The target is a MIP18 family-like domain-containing protein: MQALENLIIQALSKVIDPATGIDVIRMRLIPDANMDKEGNVKIVFRPSSPVCPLAYKLAYDIKRAIKDIEGVKSVAIKVEGFRDAKKLETILGEI

The starting binder is a nanobody, numbered sequentially along its chain: QVQLQESGGGLVQPGGSLRLSCAASGTSRILLELGWYRQAPGKERELVASILALDDTTYAESVEGRFTISRDNVKNTLYLQMNSLKPEDTAMYYCRDDYSGSWGQGTQVTVSS

In silico complex, binder last:
């Protein structure tokens, strides 16, 4: 459990917002993260604005960074504070 | 629901040191940002120090250089090392999970000659 959590944090720290050069954890774009005992991960993603032009890219990068980590069974991304949150969540569910 | 339990408070002379601990339990959440706050009698609760995952830290100006925040992700424990304590550091100290807004019950620190 704790080793897998550290792998998830390390992976997220490599997801960089190209507009700032800063990772999504330091930018506080992930206000919450959760993992159950089976390896099902839930990430809350909050882009920097409701109309952030990079929201799709960053959310995609977040899911890709985590989904193939050994021990991760699934990744669900809840999108908050974004105009098209439901559309983005639907797209993320397809990958 | 995260459960936070502070310990390590006490009575200490000026110039002394204390180490506070905060044990986090009862949650499946990955705790990405944790903090220490304090409240002196008659004052508002204020941030003392905070720490993100991967150890990015922030300190209140009044404690910088004297206090050190750290965390042990294996033990799910947050620490505050307090050195060079002054009477104005007297307060109830609280640990907090900043996203959920959950607080511990607090531990008293009293700096008095």
């Amino acid at each position: 459990m704790q080793a897998l959590e550290n792998l998830i944090i390390q992976a997220l720290s490599k997801v960089i917002d190209p507009a700032t050069g800063i990772d999504v954890i330091r930018m506080r774009l992930i206000p919450d993260a959760n993992m159950d005992k089976e390896g099902n991960v839930k990430i809350v993603f909050r882009p920097s604005s409701p109309v952030c032009p990079l929201a799709y890219k960053l959310a995609y990068d977040i899911k890709r960074a985590i989904k193939d980590i050994e021990g991760v069974k699934s990744v669900a991304i809840k999108v908050e504070g974004f105009r098209d949150a439901k559309k983005l969540e639907t797209i993320l569910g397809e990958i | 629901q995260v459960q936070l339990q502070e310990s390590g408070g006490g009575l200490v002379q000026p110039g002394g040191s204390l180490r506070l601990s905060c044990a986090a339990s009862g949650t499946s959440r990955i705790l990405l940002e944790l903090g220490w706050y304090r409240q002196a009698p008659g004052k508002e609760r204020e941030l003392v120090a905070s720490i993100l995952a991967l150890d990015d830290t922030t300190y209140a100006e009044s404690v910088e250089g004297r206090f050190t925040i750290s965390r042990d992700n294996v033990k799910n424990t947050l620490y505050l090392q307090m050195n060079s304590l002054k009477p104005e550091d007297t307060a109830m100290y609280y640990c907090r999970d900043d996203y959920s807004g959950s607080w511990g019950q607090g531990t008293q620190v009293t700096v008095s000659s």

The structures and effects on binding described here are computed predictions, not measurements.

The first trial is Ile30Tyr in the binder's CDR1, and the variant is likely to bind less avidly than the starting design. Binder Ile30 nestles against target Glu5, Ile8, Ile9 and Ala33, with a main-chain hydrogen bond to Ala33. With tyrosine there is no reliable docked structure to inspect, though the ring may be too large for this spot between helix and strand. The starting design remains the running best.

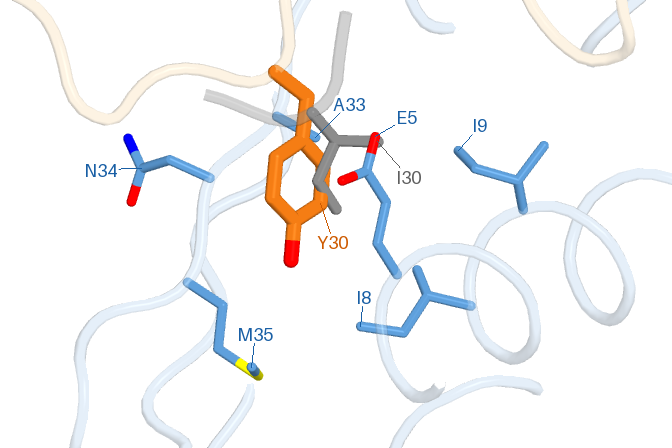
Ile30Tyr, with the old side chain in gray, the new one in orange, and target Glu5, Ile8, Ile9 and Ala33 among the residues in blue. Only one of the repeated predictions is pictured each time, with dashes for its possible hydrogen bonds; the text goes by what most predictions agree on, which may be fewer bonds.

Next come Ser28Thr in CDR1, Asp56Gln in CDR2 and Tyr99Trp in CDR3, together predicted to perform worse than the running best. Originally, binder Ser28 hydrogen-bonds to target Asn34 and Met35, Asp56 forms a salt bridge with target Arg26, and Tyr99 lies against target Pro31 and Asp32. Glutamine cannot supply that charge pairing, but the variant's placement is uncertain and no single substitution can be blamed.

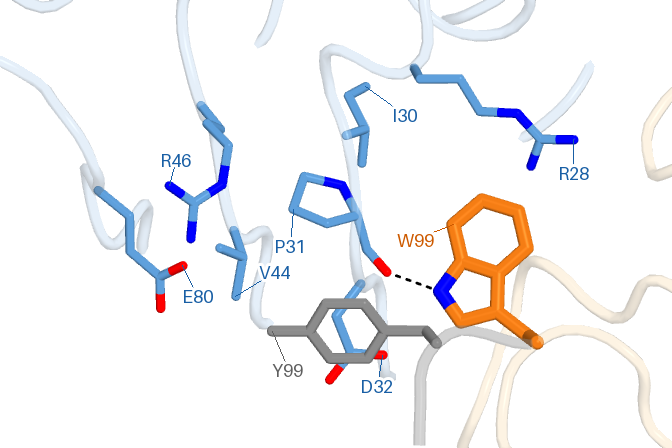
Tyr99Trp, shown with target residues including Pro31 and Asp32.

Ala53Leu in CDR2 is expected to leave the nanobody about as good a binder. Leucine touches target Ile9, as alanine does, but the binder shifts. Its Leu31 now meets target Ile30 and Ala33, and its Asp55 hydrogen-bonds to target Asn6, while Ser28 loses its bond to target Met35 and Asp56 parts from target Arg26. Gains and losses appear to cancel, and the substitution is not kept.

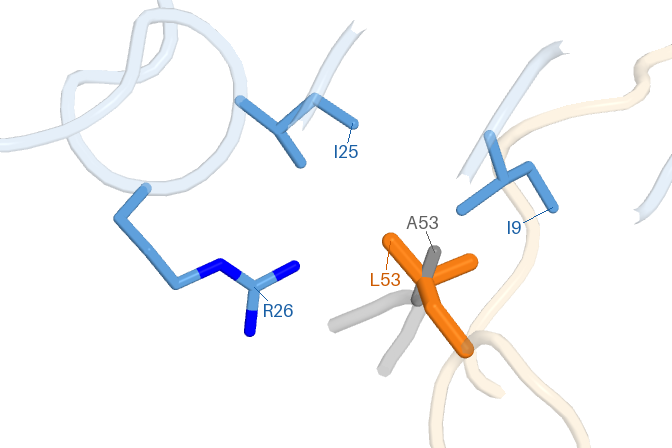
Ala53Leu beside target Ile9, Ile25 and Arg26.

Think of Ala53Gly as a predicted upgrade to binding. Without the methyl group, the residue only grazes target Ile9, and binder Asp56 no longer rests against target Arg26. Those losses do not explain the gain; perhaps glycine lets the loop adopt a more comfortable backbone conformation. This variant becomes the running best.

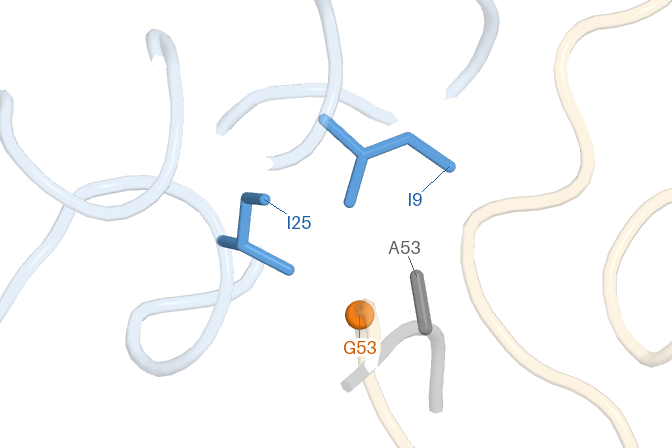
Ala53Gly with target Ile9 and Ile25.

With Ile30Val, the binder is modelled to hold the target more firmly. Valine, one carbon smaller, gives up contact with target Glu5 and Met35 but keeps Ile8, Ile9, Ala33 and Asn34, along with the main-chain bond to Ala33. Binder Arg29 loses a backbone hydrogen bond to target Asn34, while Leu52 gains contact with target Arg28. In the framework, the Asp72 backbone now bonds to target Asn6, and Asn76 to target Glu5, so the smaller residue may let the framework settle against the helix. Val30 is carried forward with Gly53.

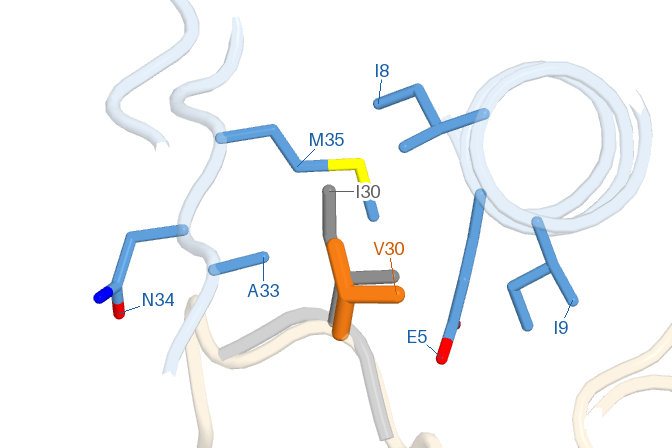
Ile30Val among target Glu5, Ile8, Ile9, Ala33, Asn34 and Met35.

The variant combining Val30Ile, Asp55Thr and Ser100Thr is likely to bind far less avidly than the running best. Isoleucine again reaches target Glu5 and Met35, and the bond from binder Arg29 to target Asn34 returns, but that from binder Asn76 to target Glu5 goes. Positions 55 in CDR2 and 100 in CDR3 have no consistent contact before or after. Undoing the valine plausibly contributes, yet the contacts do not account for so large a drop.

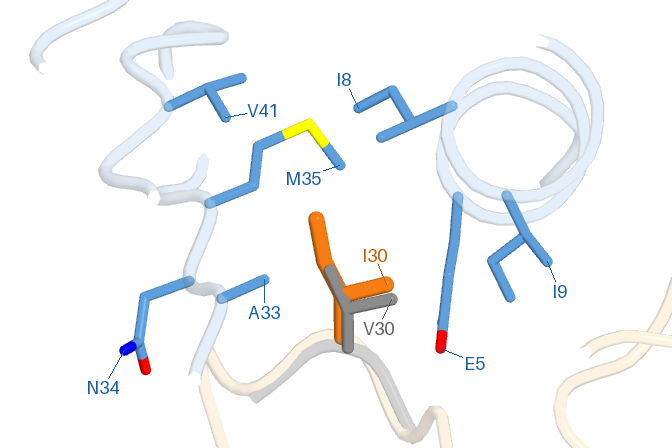
Val30Ile with target residues including Glu5, Ile8, Ile9 and Met35.

Tyr99Arg is predicted to perform worse than the running best. The binder's tyrosine lies against target Pro31, a favorable pairing of an aromatic ring with proline. Arginine instead hydrogen-bonds to the backbone of target Ile30 and brings its positive charge near target Arg28. Binder Val30 also loses target Ile8, and Leu52 loses target Arg28. Repulsion and poorer packing probably outweigh the new bond, and tyrosine stays.

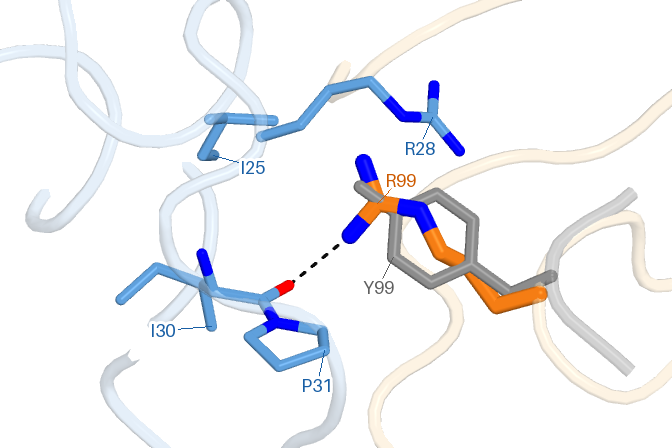
Tyr99Arg near target Ile25, Arg28, Ile30 and Pro31.

Together, Ser28Thr, Val30Ile and Asp98Ala are expected to make the nanobody a stronger binder. Threonine preserves serine's hydrogen bonds to target Asn34 and Met35, isoleucine adds contact with target Met35, and position 98 in CDR3 makes no lasting contact in either form. Binder Arg29 regains its backbone bond to target Asn34, while framework Arg71 loses a salt bridge with target Glu5. This trial alone cannot apportion the credit, and all three substitutions enter the running best.

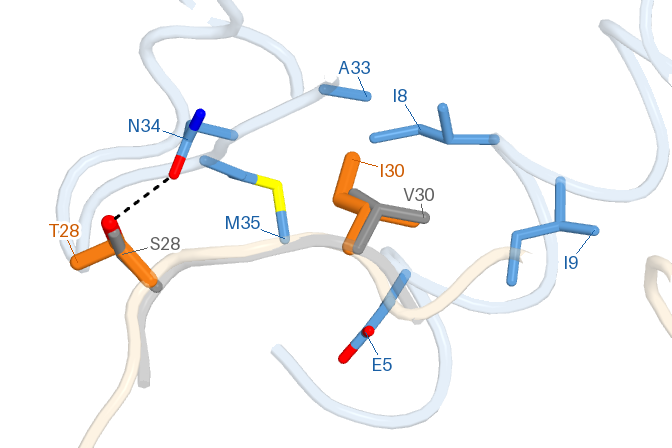
Val30Ile and Ser28Thr with target Glu5, Ile8, Ile9, Ala33, Asn34 and Met35.

The reversal Thr28Ser amounts to a predicted downgrade. Both residues hydrogen-bond to target Asn34 and pair with the main chain of target Met35, so the contacts offer no explanation. The comparison does isolate threonine as helpful in this background, possibly because its branched side chain steadies the extended backbone needed to lie along a strand. Thr28 is retained.

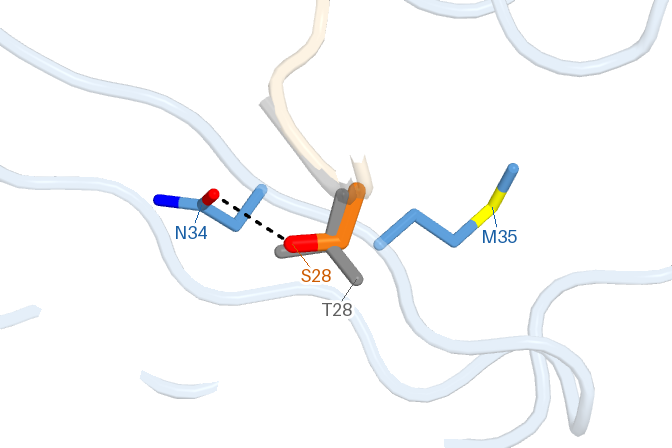
Thr28Ser alongside target Asn34 and Met35.

With Thr28Leu, Leu31Phe and Leu54Gln, the binder is modelled to hold the target much less firmly. Leu28 keeps the main-chain pairing and leans on target Met35 and Asp36, but the bonds from binder positions 28 and 29 to target Asn34 both disappear. Position 31 only brushes target Ile9 either way. In CDR2, Leu54 covers target Asn6, Ile9 and Gln10, whereas glutamine reaches only Gln10. Lost hydrogen bonding on the strand and lost nonpolar cover on the helix could both matter, and the set is dropped.

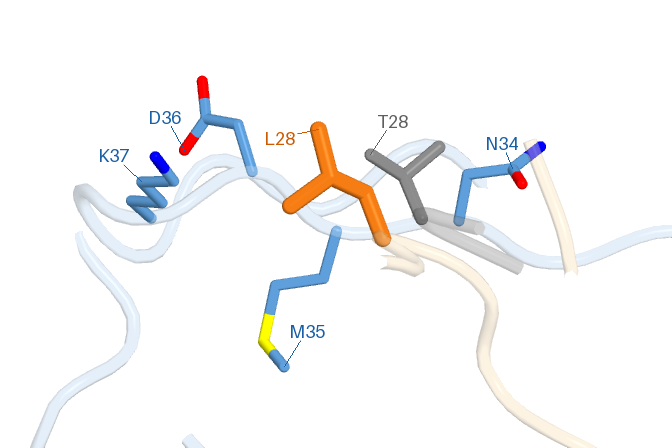
Thr28Leu with target Asn34, Met35, Asp36 and Lys37.

The Ile30Glu variant is likely to bind far less avidly than the running best. The binder's isoleucine sits among target Ile8, Ile9, Ala33, Asn34 and Met35, a largely hydrophobic setting. The glutamate variant yields no trustworthy binding arrangement, presumably because burying a carboxylate here would strip away its water without providing a countercharge.

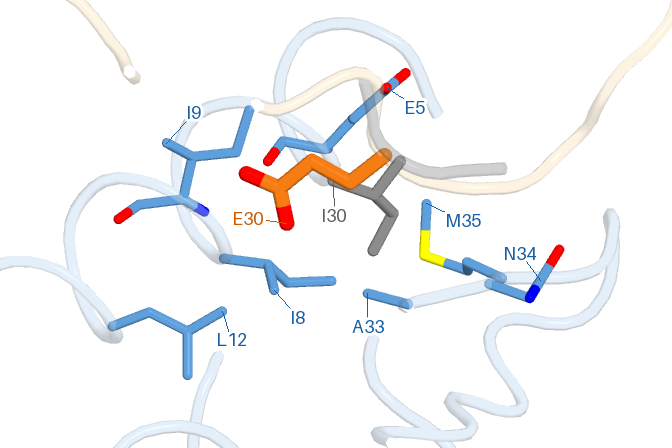
Ile30Glu laid onto the earlier design's pose, with target residues including Ile8, Ile9, Leu12 and Met35.

Leu52Ala in CDR2 is predicted to perform far worse than the running best. Leucine spans target Ile25, Arg26 and Arg28, while alanine scarcely reaches the first two. Binder Leu32 and Tyr99 pick up contacts with target Ile25, but Asp56 comes near the like-charged target Asp23, and Asp72 loses its backbone bond to target Asn6. Leucine's bulk seems necessary both to cover this patch and to seat the rest of the binder.

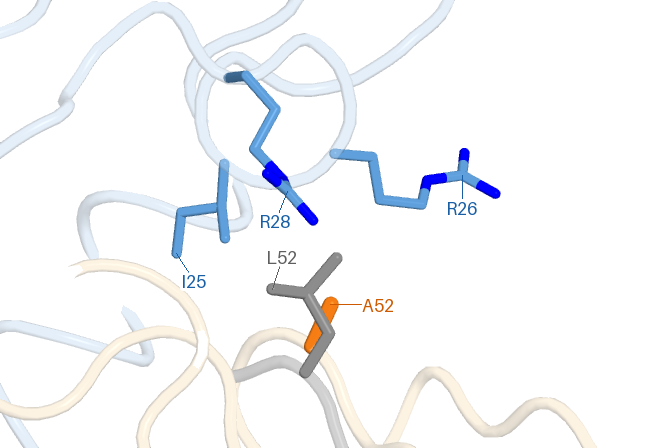
Leu52Ala facing target Ile25, Arg26 and Arg28.

Thr28Tyr, Gly53Arg and Tyr99Val together are expected to leave a much weaker binder. In the running best, Thr28 bonds to target Asn34 and Met35, Gly53 skims target Ile9, and Tyr99 rests on target Pro31. The variant cannot be placed with confidence. Crowding by the two large newcomers and removal of the ring at 99 are reasonable suspects, but their effects cannot be separated.

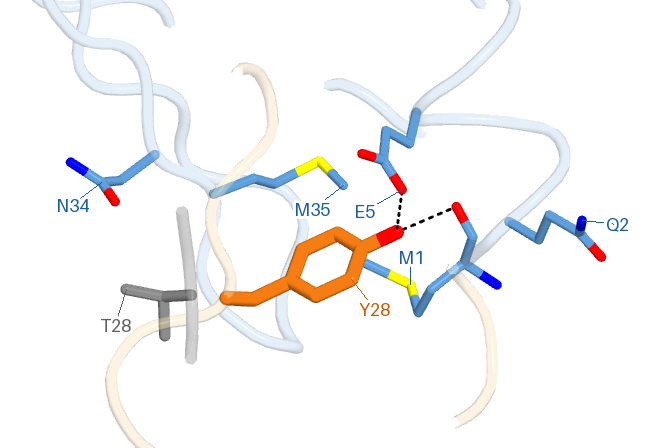
Thr28Tyr with target Met1, Gln2, Glu5, Asn34 and Met35.

Think of Leu54Phe as a large downgrade in predicted binding. Phenylalanine keeps leucine's contacts with target Asn6 and Gln10 but loses Ile9, the hydrophobic member of the group. Shape probably matters as much as greasiness here, with branched leucine fitting the helix surface in a way the flat ring does not.

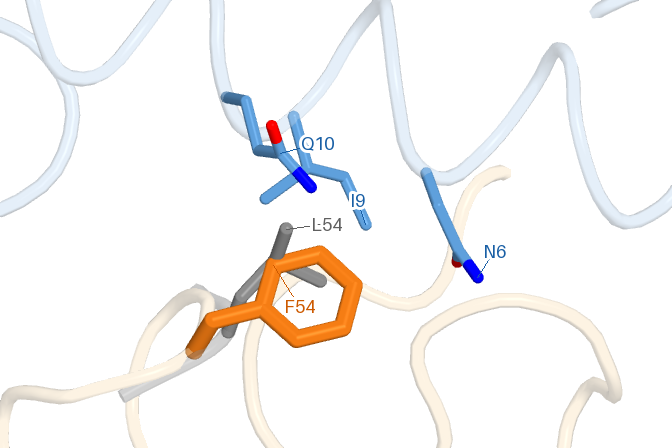
Leu54Phe next to target Asn6, Ile9 and Gln10.

With Leu32Trp in CDR1, the binder is modelled to hold the target less firmly. Leucine touches target Ile30, whereas tryptophan finds no stable partner. Nearby, binder Arg29 loses its salt bridge with target Asp32, and binder Ile30 loses contact with target Asn34. The bulky indole appears to disturb the loop's fit along the strand.

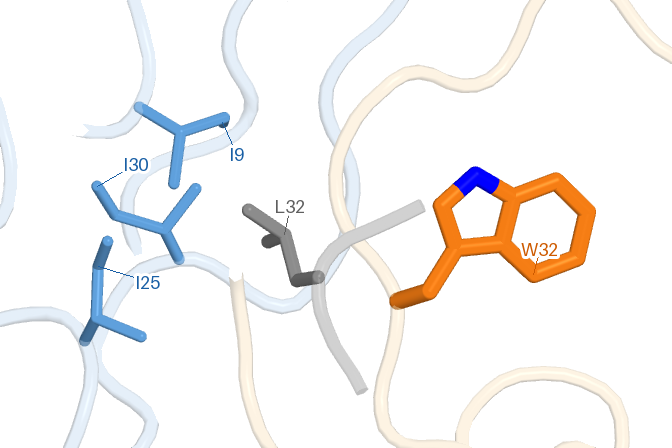
Leu32Trp with target Ile9, Ile25 and Ile30.

The Thr28Ile variant is likely to bind far less avidly than the running best. Isoleucine is branched like threonine but lacks the hydroxyl. It lies against target Asn34, Met35 and Asp36 and keeps the main-chain pairing, yet loses the hydrogen bond to Asn34. Backbone bonds from binder Arg29 to target Asn34 and from binder Asp72 to target Asn6 also go, although binder Arg71 regains its salt bridge with target Glu5. Branching and extra packing seem a poor exchange for the hydroxyl.

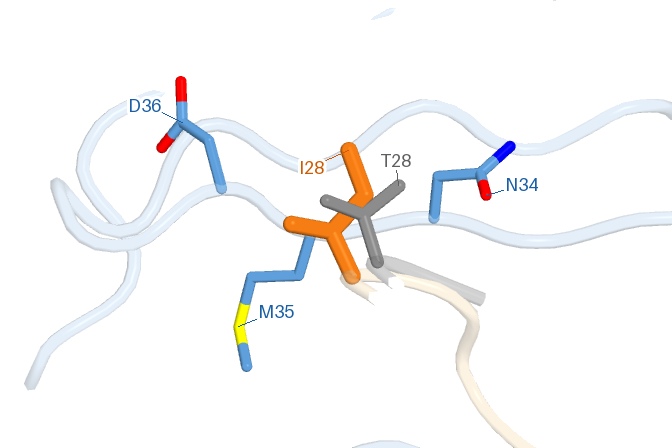
Thr28Ile beside target Asn34, Met35 and Asp36.

The best design overall comes from the trial combining Ser28Thr, Val30Ile and Asp98Ala. Since position 30 is back to isoleucine, it differs from the start by Ser28Thr, Ala53Gly and Asp98Ala. It is predicted to bind far better than the starting nanobody, with a confidently modelled interface.

Its sequence is: QVQLQESGGGLVQPGGSLRLSCAASGTTRILLELGWYRQAPGKERELVASILGLDDTTYAESVEGRFTISRDNVKNTLYLQMNSLKPEDTAMYYCRDAYSGSWGQGTQVTVSS

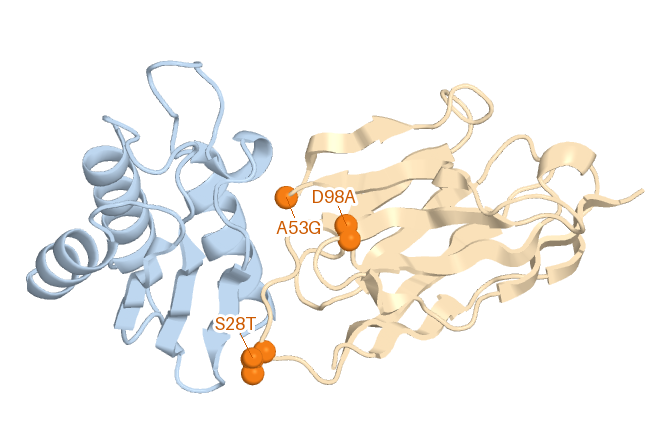
The whole final complex, with the target in pale blue, the binder in pale orange and side chains that differ from the start as orange spheres.

For this target, the predictions favor a CDR1 that pairs with the strand through main-chain bonds to target Ala33 and Met35. Binder position 28 does best with a small hydroxyl-bearing residue for target Asn34, threonine ahead of serine. Position 30 calls for a compact, branched hydrophobe against target Ile8 and Ile9: the best design has isoleucine, although valine wins the only isolated comparison. Binder Arg29 and Glu33 form salt bridges with target Asp32 and Arg28, respectively, though neither is tested by substitution.

Around that core, the predictions favor leucine at binder position 32 against target Ile30, at 52 across target Ile25, Arg26 and Arg28, and at 54 along target Asn6, Ile9 and Gln10. Glycine is preferred at 53, and tyrosine at 99 over target Pro31, while the backbones of framework Asp72 and Asn73 add bonds to target Asn6. They disfavor a purely hydrophobic side chain at 28, tyrosine or negative charge at 30, large rings at 32 or 54, a shortened side chain at 52, and positive charge at 99 beside target Arg28.